The target was a stress-response A/B barrel domain-containing protein from the Terrabacteria group.

Target sequence: MSGVTHVVLVQWNADGDRSAEADSLAREHLTKIEGVLSVQSGASVSTEGKEGDFDWMLVVEFRDRESLAAYLPHPSHEPVGQFIGAGSQHVVVFDIDQS

Starting antibody Fv, with VH and VL each numbered sequentially: VH: QVQLVQSGAEVKKPGASVKVSCKASGYTFTNFDINWMRQAPGQGLEWMGWIDADDGDTTYADKFQGRVTFTLDTSISTAYMELSRLRSDDTAVYYCARPLWGIRTIAYWGQGTLVTVSS VL: DVVMTQSPLSLPVTLGQPASISCRSSQSLFDDRGYNNLHWYLQKPGQSPQLLIYLASYRRSGVPDRFSGSGSGTDFTLKISRVEAEDVGVYYCMQDFQPPYTFGQGTKLEIK

Modelled complex:
Amino acid sequence: MSGVTHVVLVQWNADGDRSAEADSLAREHLTKIEGVLSVQSGASVSTEGKEGDFDWMLVVEFRDRESLAAYLPHPSHEPVGQFIGAGSQHVVVFDIDQS
Amino acid sequence: QVQLVQSGAEVKKPGASVKVSCKASGYTFTNFDINWMRQAPGQGLEWMGWIDADDGDTTYADKFQGRVTFTLDTSISTAYMELSRLRSDDTAVYYCARPLWGIRTIAYWGQGTLVTVSS
Amino acid sequence: DVVMTQSPLSLPVTLGQPASISCRSSQSLFDDRGYNNLHWYLQKPGQSPQLLIYLASYRRSGVPDRFSGSGSGTDFTLKISRVEAEDVGVYYCMQDFQPPYTFGQGTKLEIK
Repeated sequence: MSGVTHVVLVQWNADGDRSAEADSLAREHLTKIEGVLSVQSGASVSTEGKEGDFDWMLVVEFRDRESLAAYLPHPSHEPVGQFIGAGSQHVVVFDIDQS
Repeated sequence: QVQLVQSGAEVKKPGASVKVSCKASGYTFTNFDINWMRQAPGQGLEWMGWIDADDGDTTYADKFQGRVTFTLDTSISTAYMELSRLRSDDTAVYYCARPLWGIRTIAYWGQGTLVTVSS
Repeated sequence: DVVMTQSPLSLPVTLGQPASISCRSSQSLFDDRGYNNLHWYLQKPGQSPQLLIYLASYRRSGVPDRFSGSGSGTDFTLKISRVEAEDVGVYYCMQDFQPPYTFGQGTKLEIK
């Protein structure tokens, strides 16, 4: 019954900032996956200076943990995963249960 | 475009060593492990182990422990597999491969390197 | 080691007809994340293996929808609804539940 918040932080590699295309791919592909409730992404708007060299964030809200488990292998996820793998220098993933 | 390009075929004598290279392109090399498999002529596939391209941590299948070494040169996005004390039954095509993002299913394969061990 | 047993080992098939390949593991491949760690590969003549189905039932992007996978735990099946000439080759199941990762013996599919 509890939803899941899936957070991905990406630092792009030396080939350049790919945030605009990543936003587009995430919006296009991830919203099609069963159990995805929302997809948000973008660059930091923080004024605290604590981004830790990360350039881009993806936040996906899921209905439940089963939906997250089905999302990761889903064919519609693959284009986004390949894009991140191709262009990122560093990636952090953090998942929490919604209360 | 993800590519894994391996070094060319090798002919070796029993007791020698062979070092196969696997050059990656189209992705950030350190984001994915590199797996090594082999396939003897007319036979099935055999997993040899993997190396984490980020920290160099290795796992070797027990059968190859002590004879195989995986290494990296991250400056040229290249992985290496060295097999020592070669025997005739080491004759095989050797493959490197990279997993999918997120789930670690092996998905992108090099073209293979034939290593022939004959006296 | 996890033993992967495929059947049949030889599969002659008429073009346009269905085909089915069985894979059985010596222990359950279902993990605590909810995945069955069983994958299907096709090795066409003279080529490297290519991933068709991963985690038992997920079709890799670009793989035709005539391919499907099913099963759980220890028993898995790859089905081709209508065999085409380009489907010729050797099919392998593979587990990555635990090292050493192991493959089935292969099923040679050919057109009769």

All structures and binding outcomes described here were computed, and none was measured.

The first candidate carried VH Trp101Leu, replacing a CDR-H3 ring that lay against target Gly81, Ile84, Gly85 and Val91. Computed binding went down sharply, and the starting sequence remained the working design. No reliable bound arrangement emerged. Leucine was probably too small to cover the helix surface that the two glycines left open to a broad, flat ring.

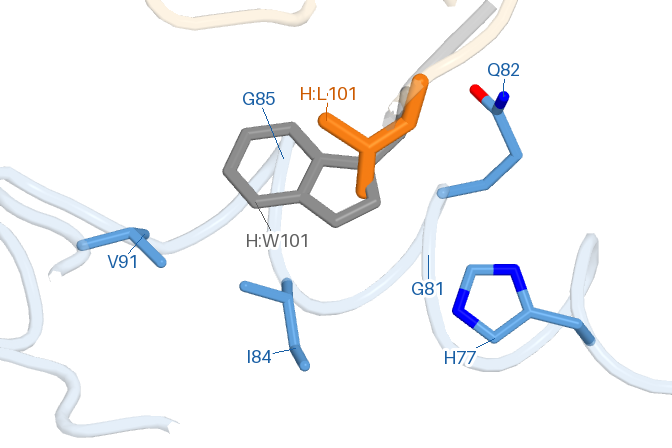
VH Trp101Leu is shown with the old side chain in gray, the new one in orange and target residues, including Gly81, Ile84, Gly85 and Val91, in blue. The close-ups each come from a single predicted structure, whose polar contacts are dashed; a bond that most other predictions lack is treated as absent in the text.

The next candidate paired VH Tyr27Trp with VL Tyr54Phe. VH Tyr27 had rested on target Ala86, while VL Tyr54 had packed against target Pro73 and hydrogen-bonded to its backbone. The predicted effect was roughly neutral, and neither swap was kept. Tryptophan only grazed target Gly85 and Ala86. Phenylalanine preserved the proline packing without the hydrogen bond, suggesting that the hydroxyl was dispensable.

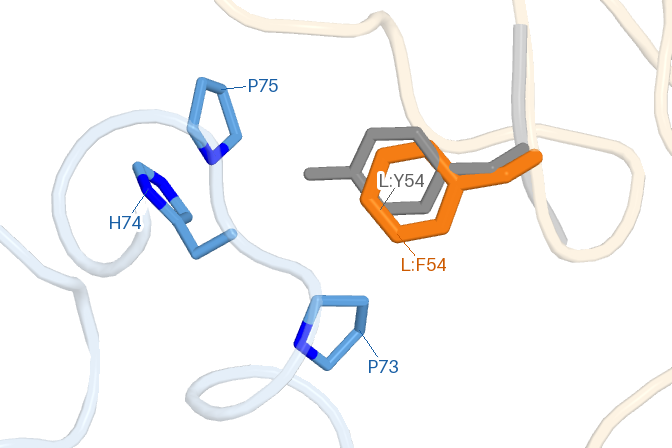
VL Tyr54Phe is shown beside target Pro73, His74 and Pro75.

VH Tyr27Phe was then combined with VL Arg33Leu, changing the residue on target Ala86 and an arginine that skimmed target Ala69. Computed binding hardly moved, so the working design stood. Both new side chains made only marginal contact, and VH Ile103 lost its packing with target Leu72. These contacts appeared to contribute little.

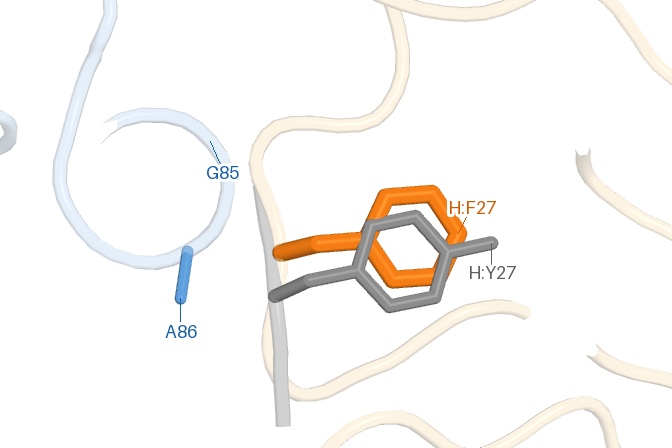
VH Tyr27Phe is shown near target Gly85 and Ala86.

VH Ile103Met altered a CDR-H3 residue that touched target Leu72 and Pro73. The candidate was comparable by the score and was set aside. Methionine held only the proline, and VH Tyr27 slipped from target Ala86. One hydrophobic side chain seemed to serve about as well as the other.

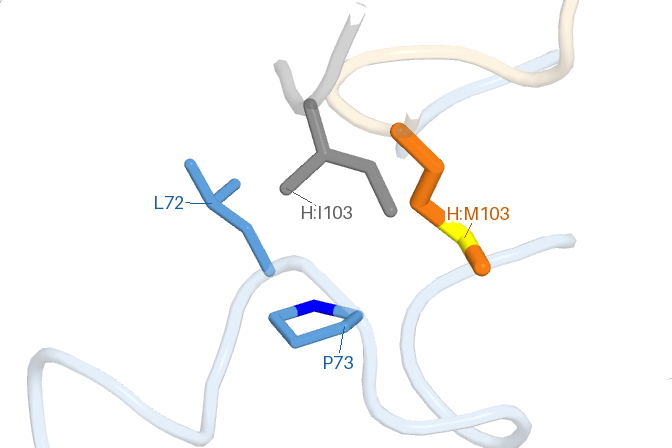
VH Ile103Met is shown with target Leu72 and Pro73.

Another candidate combined VH Asp54Glu with VL Arg33Tyr, Gly34Leu and Arg60Lys. VL Arg60 had formed a salt bridge with target Glu78, VL Arg33 had brushed target Ala69, and the other two had made no lasting contact. Affinity was expected to stay about level, and the swaps were dropped. VL Leu34 packed against target Glu66 and Ala69, while VH Glu54 and VL Tyr33 scarcely reached the target. The salt bridge disappeared, as did VH Tyr27 packing, but VL Ser61 gained a hydrogen bond to target Glu78. Gains and losses may have cancelled.

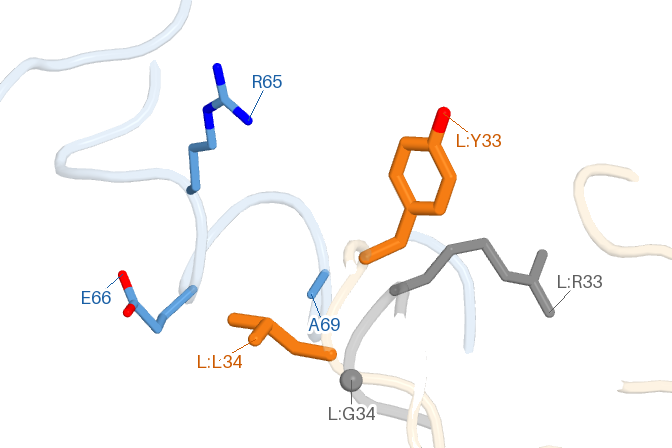
VL Gly34Leu and Arg33Tyr are shown near target Arg65, Glu66 and Ala69.

VL Tyr35Phe and Ser61Phe were tested together. The tyrosine had contacted target Ala69 and Pro73, with a hydrogen bond to the alanine's backbone, and the serine's backbone had bonded to target Glu78. Computed binding went up, and this became the working design. VL Phe35 retained the packing without the bond, and VL Phe61 settled against target Glu78 and Pro79. Target Glu78 also gained packing from VH Leu100 and a hydrogen bond from VH Tyr108. Added nonpolar coverage of this helix was a plausible cause, although neither swap was tested alone.

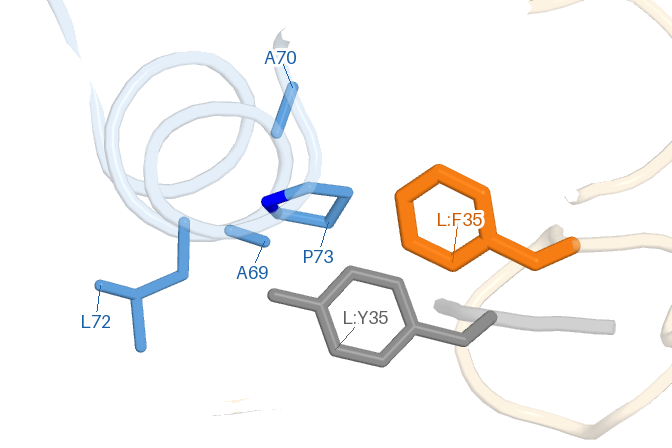
VL Tyr35Phe is shown with target Ala69, Ala70, Leu72 and Pro73.

VH Ile103Thr and Thr105Val followed, along with VL Arg60Ala and Phe61Ser. VH Ile103 had touched target Pro73, VH Thr105 had lacked a stable partner, VL Arg60 had paired with target Glu78, and VL Phe61 had covered target Glu78 and Pro79. The predicted effect was negative, and the candidate was discarded. VH Thr103 still met the proline, but the other new residues made no sustained contact, and VH Thr28 and Asn31 lost some hydrogen bonds. Removing both charge pairing and packing at target Glu78 was the likeliest cost.

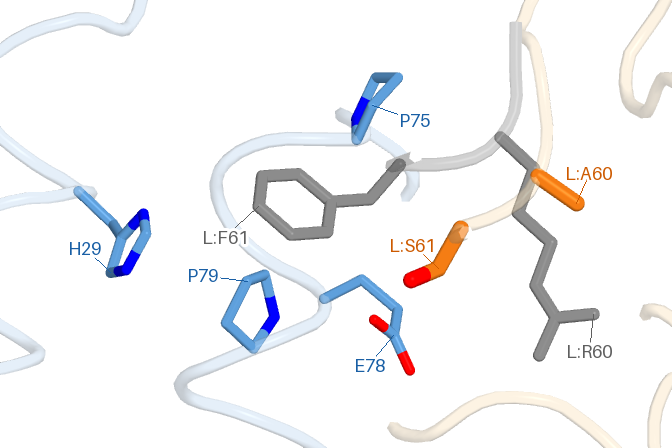
VL Phe61Ser and Arg60Ala are shown with target His29, Pro75, Glu78 and Pro79.

VH Ile103Met was tried again in the current working design, where the isoleucine packed only against target Pro73. Computed binding was essentially unchanged, and isoleucine stayed. Methionine also reached target Leu72, but hydrogen bonds from VH Thr28 to target Gly85 and from VH Tyr108 to target Glu78 were lost. The longer reach apparently brought no net benefit.

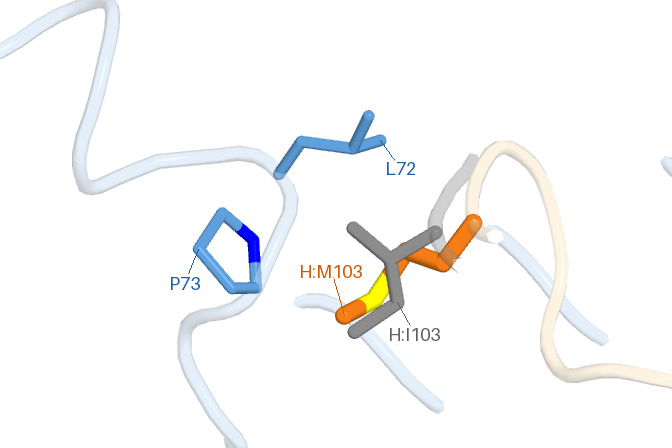
VH Ile103Met is shown beside target Leu72 and Pro73.

The next candidate joined VH Ala53Ser to VL Phe30Tyr, Phe35Tyr and Arg60Ala. The first two positions had no regular target contact, VL Phe35 lay on target Ala69 and Pro73, and VL Arg60 supplied the salt bridge. It proved far inferior by the score and was rejected. VL Tyr35 recovered its bond to the target Ala69 backbone, while the other new hydroxyls found no steady partner on the target. VL Ala60 hardly reached target Glu78, and VL Phe61 also lost its packing there, pointing to the missing arginine as a likely contributor.

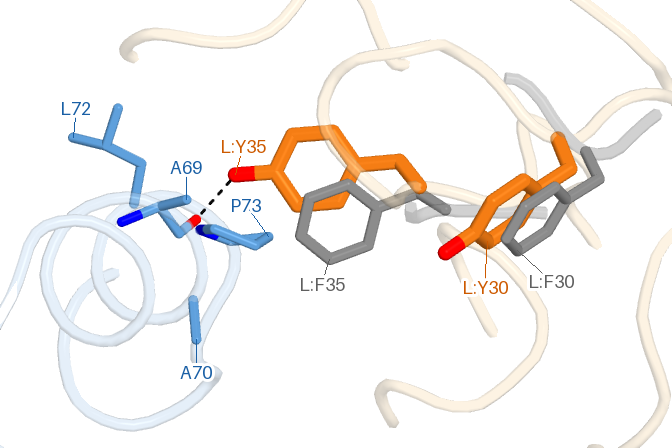
VL Phe35Tyr and Phe30Tyr are shown with target Ala69, Ala70, Leu72 and Pro73.

VH Leu100Gly and VL Leu55Asp replaced leucines that leaned on target Glu78 and Pro73, respectively. The pair was expected to reduce affinity and was not retained. Glycine lost the contact, aspartate only skimmed the proline, and VH Thr28 lost bonds to target Asn13 and Gly85. New packing on target Glu78 by VH Ile103 and VL Arg60 did not compensate. Lost hydrophobic surface, or a charge placed beside the proline ring, could have been responsible.

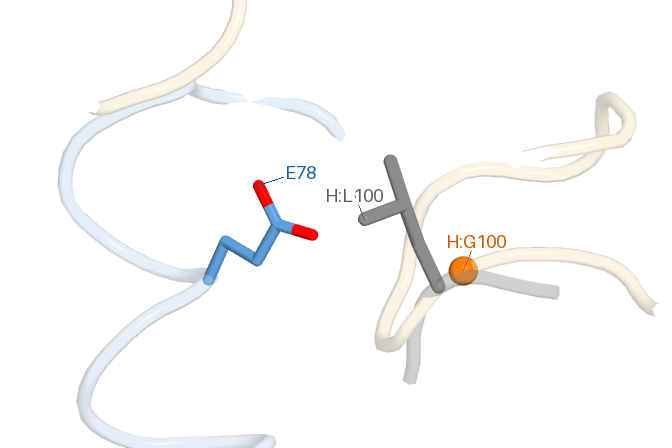
VH Leu100Gly is shown next to target Glu78.

VH Tyr27Met exchanged the ring on target Ala86 for a flexible side chain. The predicted effect was positive, and the swap entered the working design. Methionine kept the packing, while neighbouring VH Thr28 traded its bonds to target Gly85 for a backbone-to-backbone bond with target Ala86. VH Trp101 lost its packing with target Ile84. The slimmer side chain may have let CDR-H1 seat more comfortably than any of the aromatic residues had.

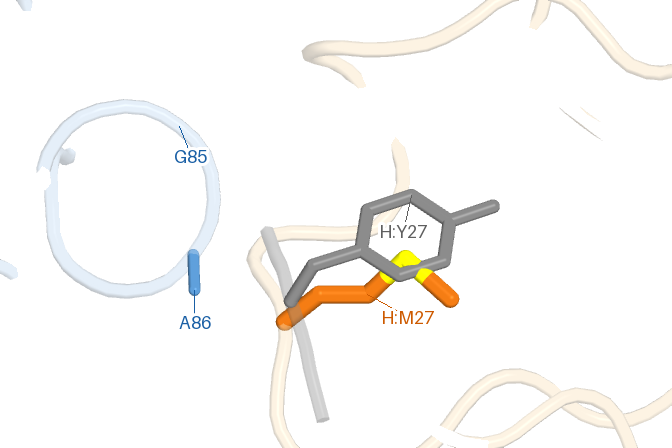
VH Tyr27Met is shown with target Gly85 and Ala86.

VH Leu100Lys was next combined with VL Phe35Tyr, Arg60Ala and Phe61Ser. VL Phe35 had touched target Pro73 and the other three had surrounded target Glu78, with VL Phe61 also reaching target His29 and Pro79. Computed binding went down steeply, leaving the working design in place. The complex was too uncertain for contacts to be assigned. Lysine apparently could not make up for dismantling the cluster around the glutamate, despite its complementary charge.

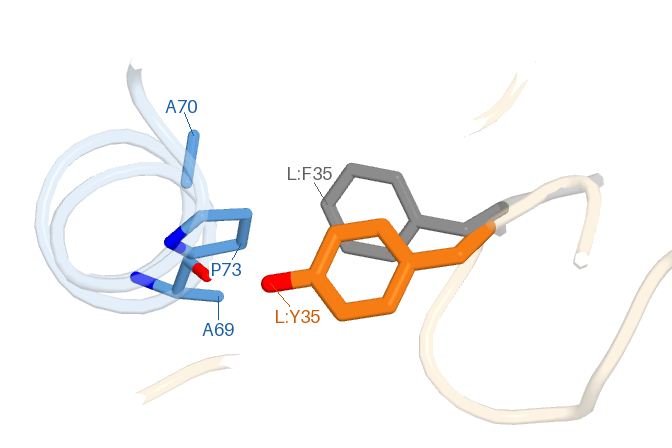
VL Phe35Tyr, laid onto the earlier design's pose, is shown with target Ala69, Ala70 and Pro73.

Another candidate carried VH Gly26Ser and Ile103Met with VL Tyr54His and Arg59Ser. VH Ile103 and VL Tyr54 had engaged target Pro73, whereas VH Gly26 and VL Arg59 had only brushed target Ala86 and Pro75, respectively. It was superior by the score, and all four swaps were carried forward. VH Met103 and VL His54 preserved the proline contacts, including the hydrogen bond, and both serines remained peripheral. VL Phe61 gained packing on target Pro75, which VL Tyr58 lost, and a backbone hydrogen bond to target Glu78. A closer fit of CDR-L2 may have helped, but no single swap could be credited.

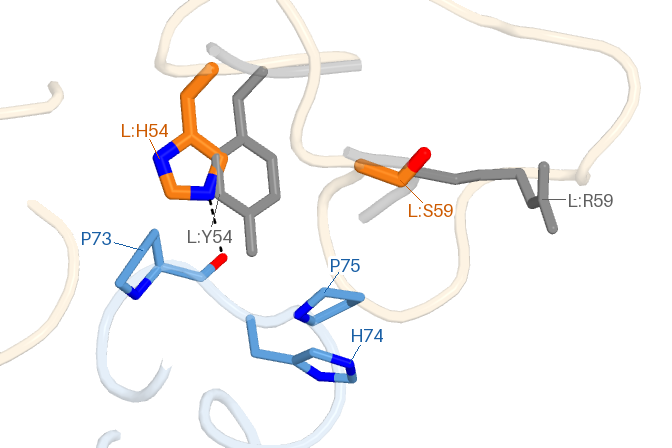
VL Tyr54His and Arg59Ser are shown near target Pro73, His74 and Pro75.

VL Tyr58Leu and Ser59Gly changed a ring resting on target Pro73 and a serine at the fringe of target Pro73 and Pro75. Computed binding went down, and both swaps were abandoned. Leucine still met target Pro73, glycine grazed target Pro75, and VH Met103 gained contact with target Leu72. The contacts did not explain the decline, though glycine may have loosened the loop.

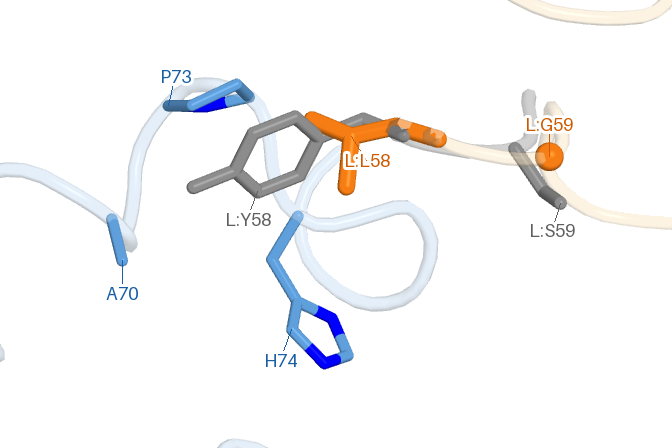
VL Tyr58Leu and Ser59Gly are shown with target Ala70, Pro73 and His74.

VL Arg60Tyr replaced only the salt-bridge partner of target Glu78. The swap was expected to reduce affinity greatly, so arginine was retained. Tyrosine lay against the glutamate but could not pair with its charge, and VL Phe61 lost both its packing on target His29 and its backbone bond to target Glu78. Together with the earlier lysine and alanine candidates, this suggested that positive charge mattered here and that arginine also helped to position its neighbour.

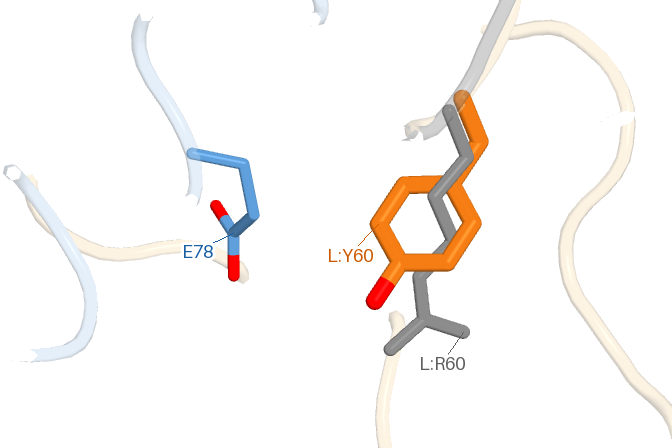
VL Arg60Tyr is shown beside target Glu78.

VH Thr28Ser, Arg98His and Tyr108Asn were tested with VL Phe61Tyr. VH Thr28 had hydrogen-bonded to target Asn13, Ala86 and Ser88, and VH Arg98 to target Gln82. VH Tyr108 had engaged target Glu78 and Gln82, and VL Phe61 had covered target His29, Pro75, Glu78 and Pro79. The predicted effect was close to neutral, and nothing was adopted. VL Tyr61 reproduced the phenylalanine's contacts, and VH Asn31 gained packing on target Gly85, but the new VH residues made only glancing contact. The lost hydrogen bonds may have been worth little, as is common where water competes for them.

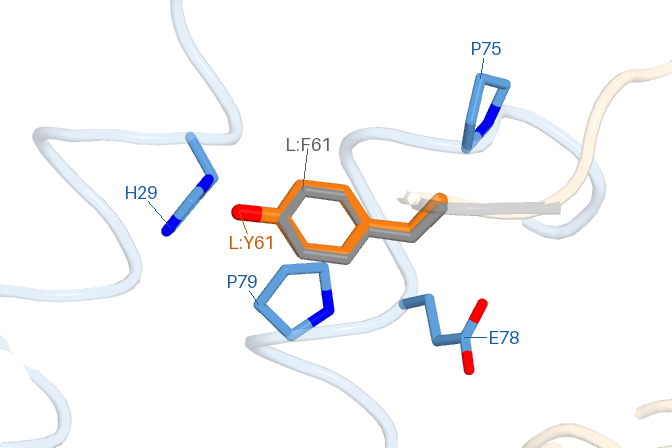
VL Phe61Tyr is shown among target His29, Pro75, Glu78 and Pro79.

VH Gly102Lys added a side chain at a CDR-H3 position that had scarcely met target Leu72. Computed binding held about steady, and glycine was kept. Lysine made similarly faint contact, while VH Trp101 regained its packing with target Ile84. The position seemed to have room for a long side chain but no partner for its charge.

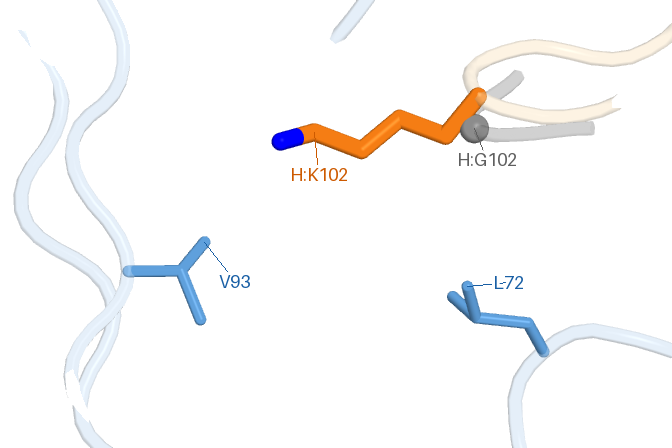
VH Gly102Lys is shown near target Leu72 and Val93.

The best design overall carried VH Gly26Ser, Tyr27Met and Ile103Met with VL Tyr35Phe, Tyr54His, Arg59Ser and Ser61Phe. It was far superior to the start by the score, and its interface was predicted with moderate confidence.

Final sequence: VH: QVQLVQSGAEVKKPGASVKVSCKASSMTFTNFDINWMRQAPGQGLEWMGWIDADDGDTTYADKFQGRVTFTLDTSISTAYMELSRLRSDDTAVYYCARPLWGMRTIAYWGQGTLVTVSS VL: DVVMTQSPLSLPVTLGQPASISCRSSQSLFDDRGFNNLHWYLQKPGQSPQLLIHLASYSRFGVPDRFSGSGSGTDFTLKISRVEAEDVGVYYCMQDFQPPYTFGQGTKLEIK

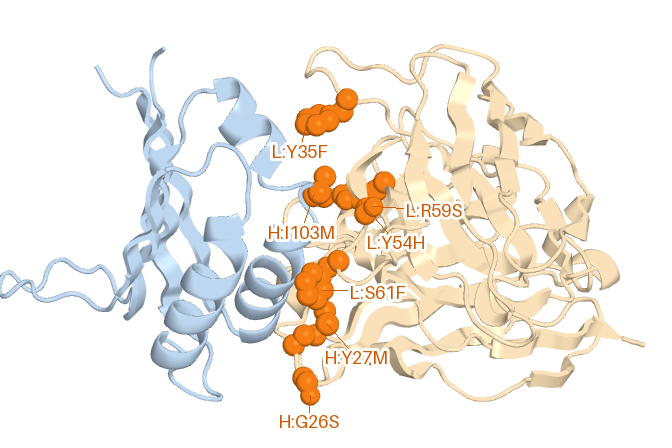
The whole final complex is shown with the target in pale blue, the binder in pale orange and the side chains that differ from the start as orange spheres.

The predictions most clearly favored tryptophan at VH 101, against target Gly81, Gly85 and Val91, and a positive charge at VL 60, where arginine paired with target Glu78. Flexible methionine was preferred over aromatic rings at VH 27, beside target Ala86. Evidence from combined swaps also supported phenylalanine or tyrosine at VL 61 and leucine at VH 100 around target Glu78. Target Pro73 was best enclosed by VL Phe35, His54, Leu55 and Tyr58, with either isoleucine or methionine at VH 103. Several hydrogen bonds, including those from VH Thr28, appeared more expendable than this packing. The predictions argued against shrinking VH Trp101 or neutralizing VL Arg60 and, less certainly, against stripping the nonpolar side chains around target Glu78 or placing aspartate at VL 55 or glycine at VL 59.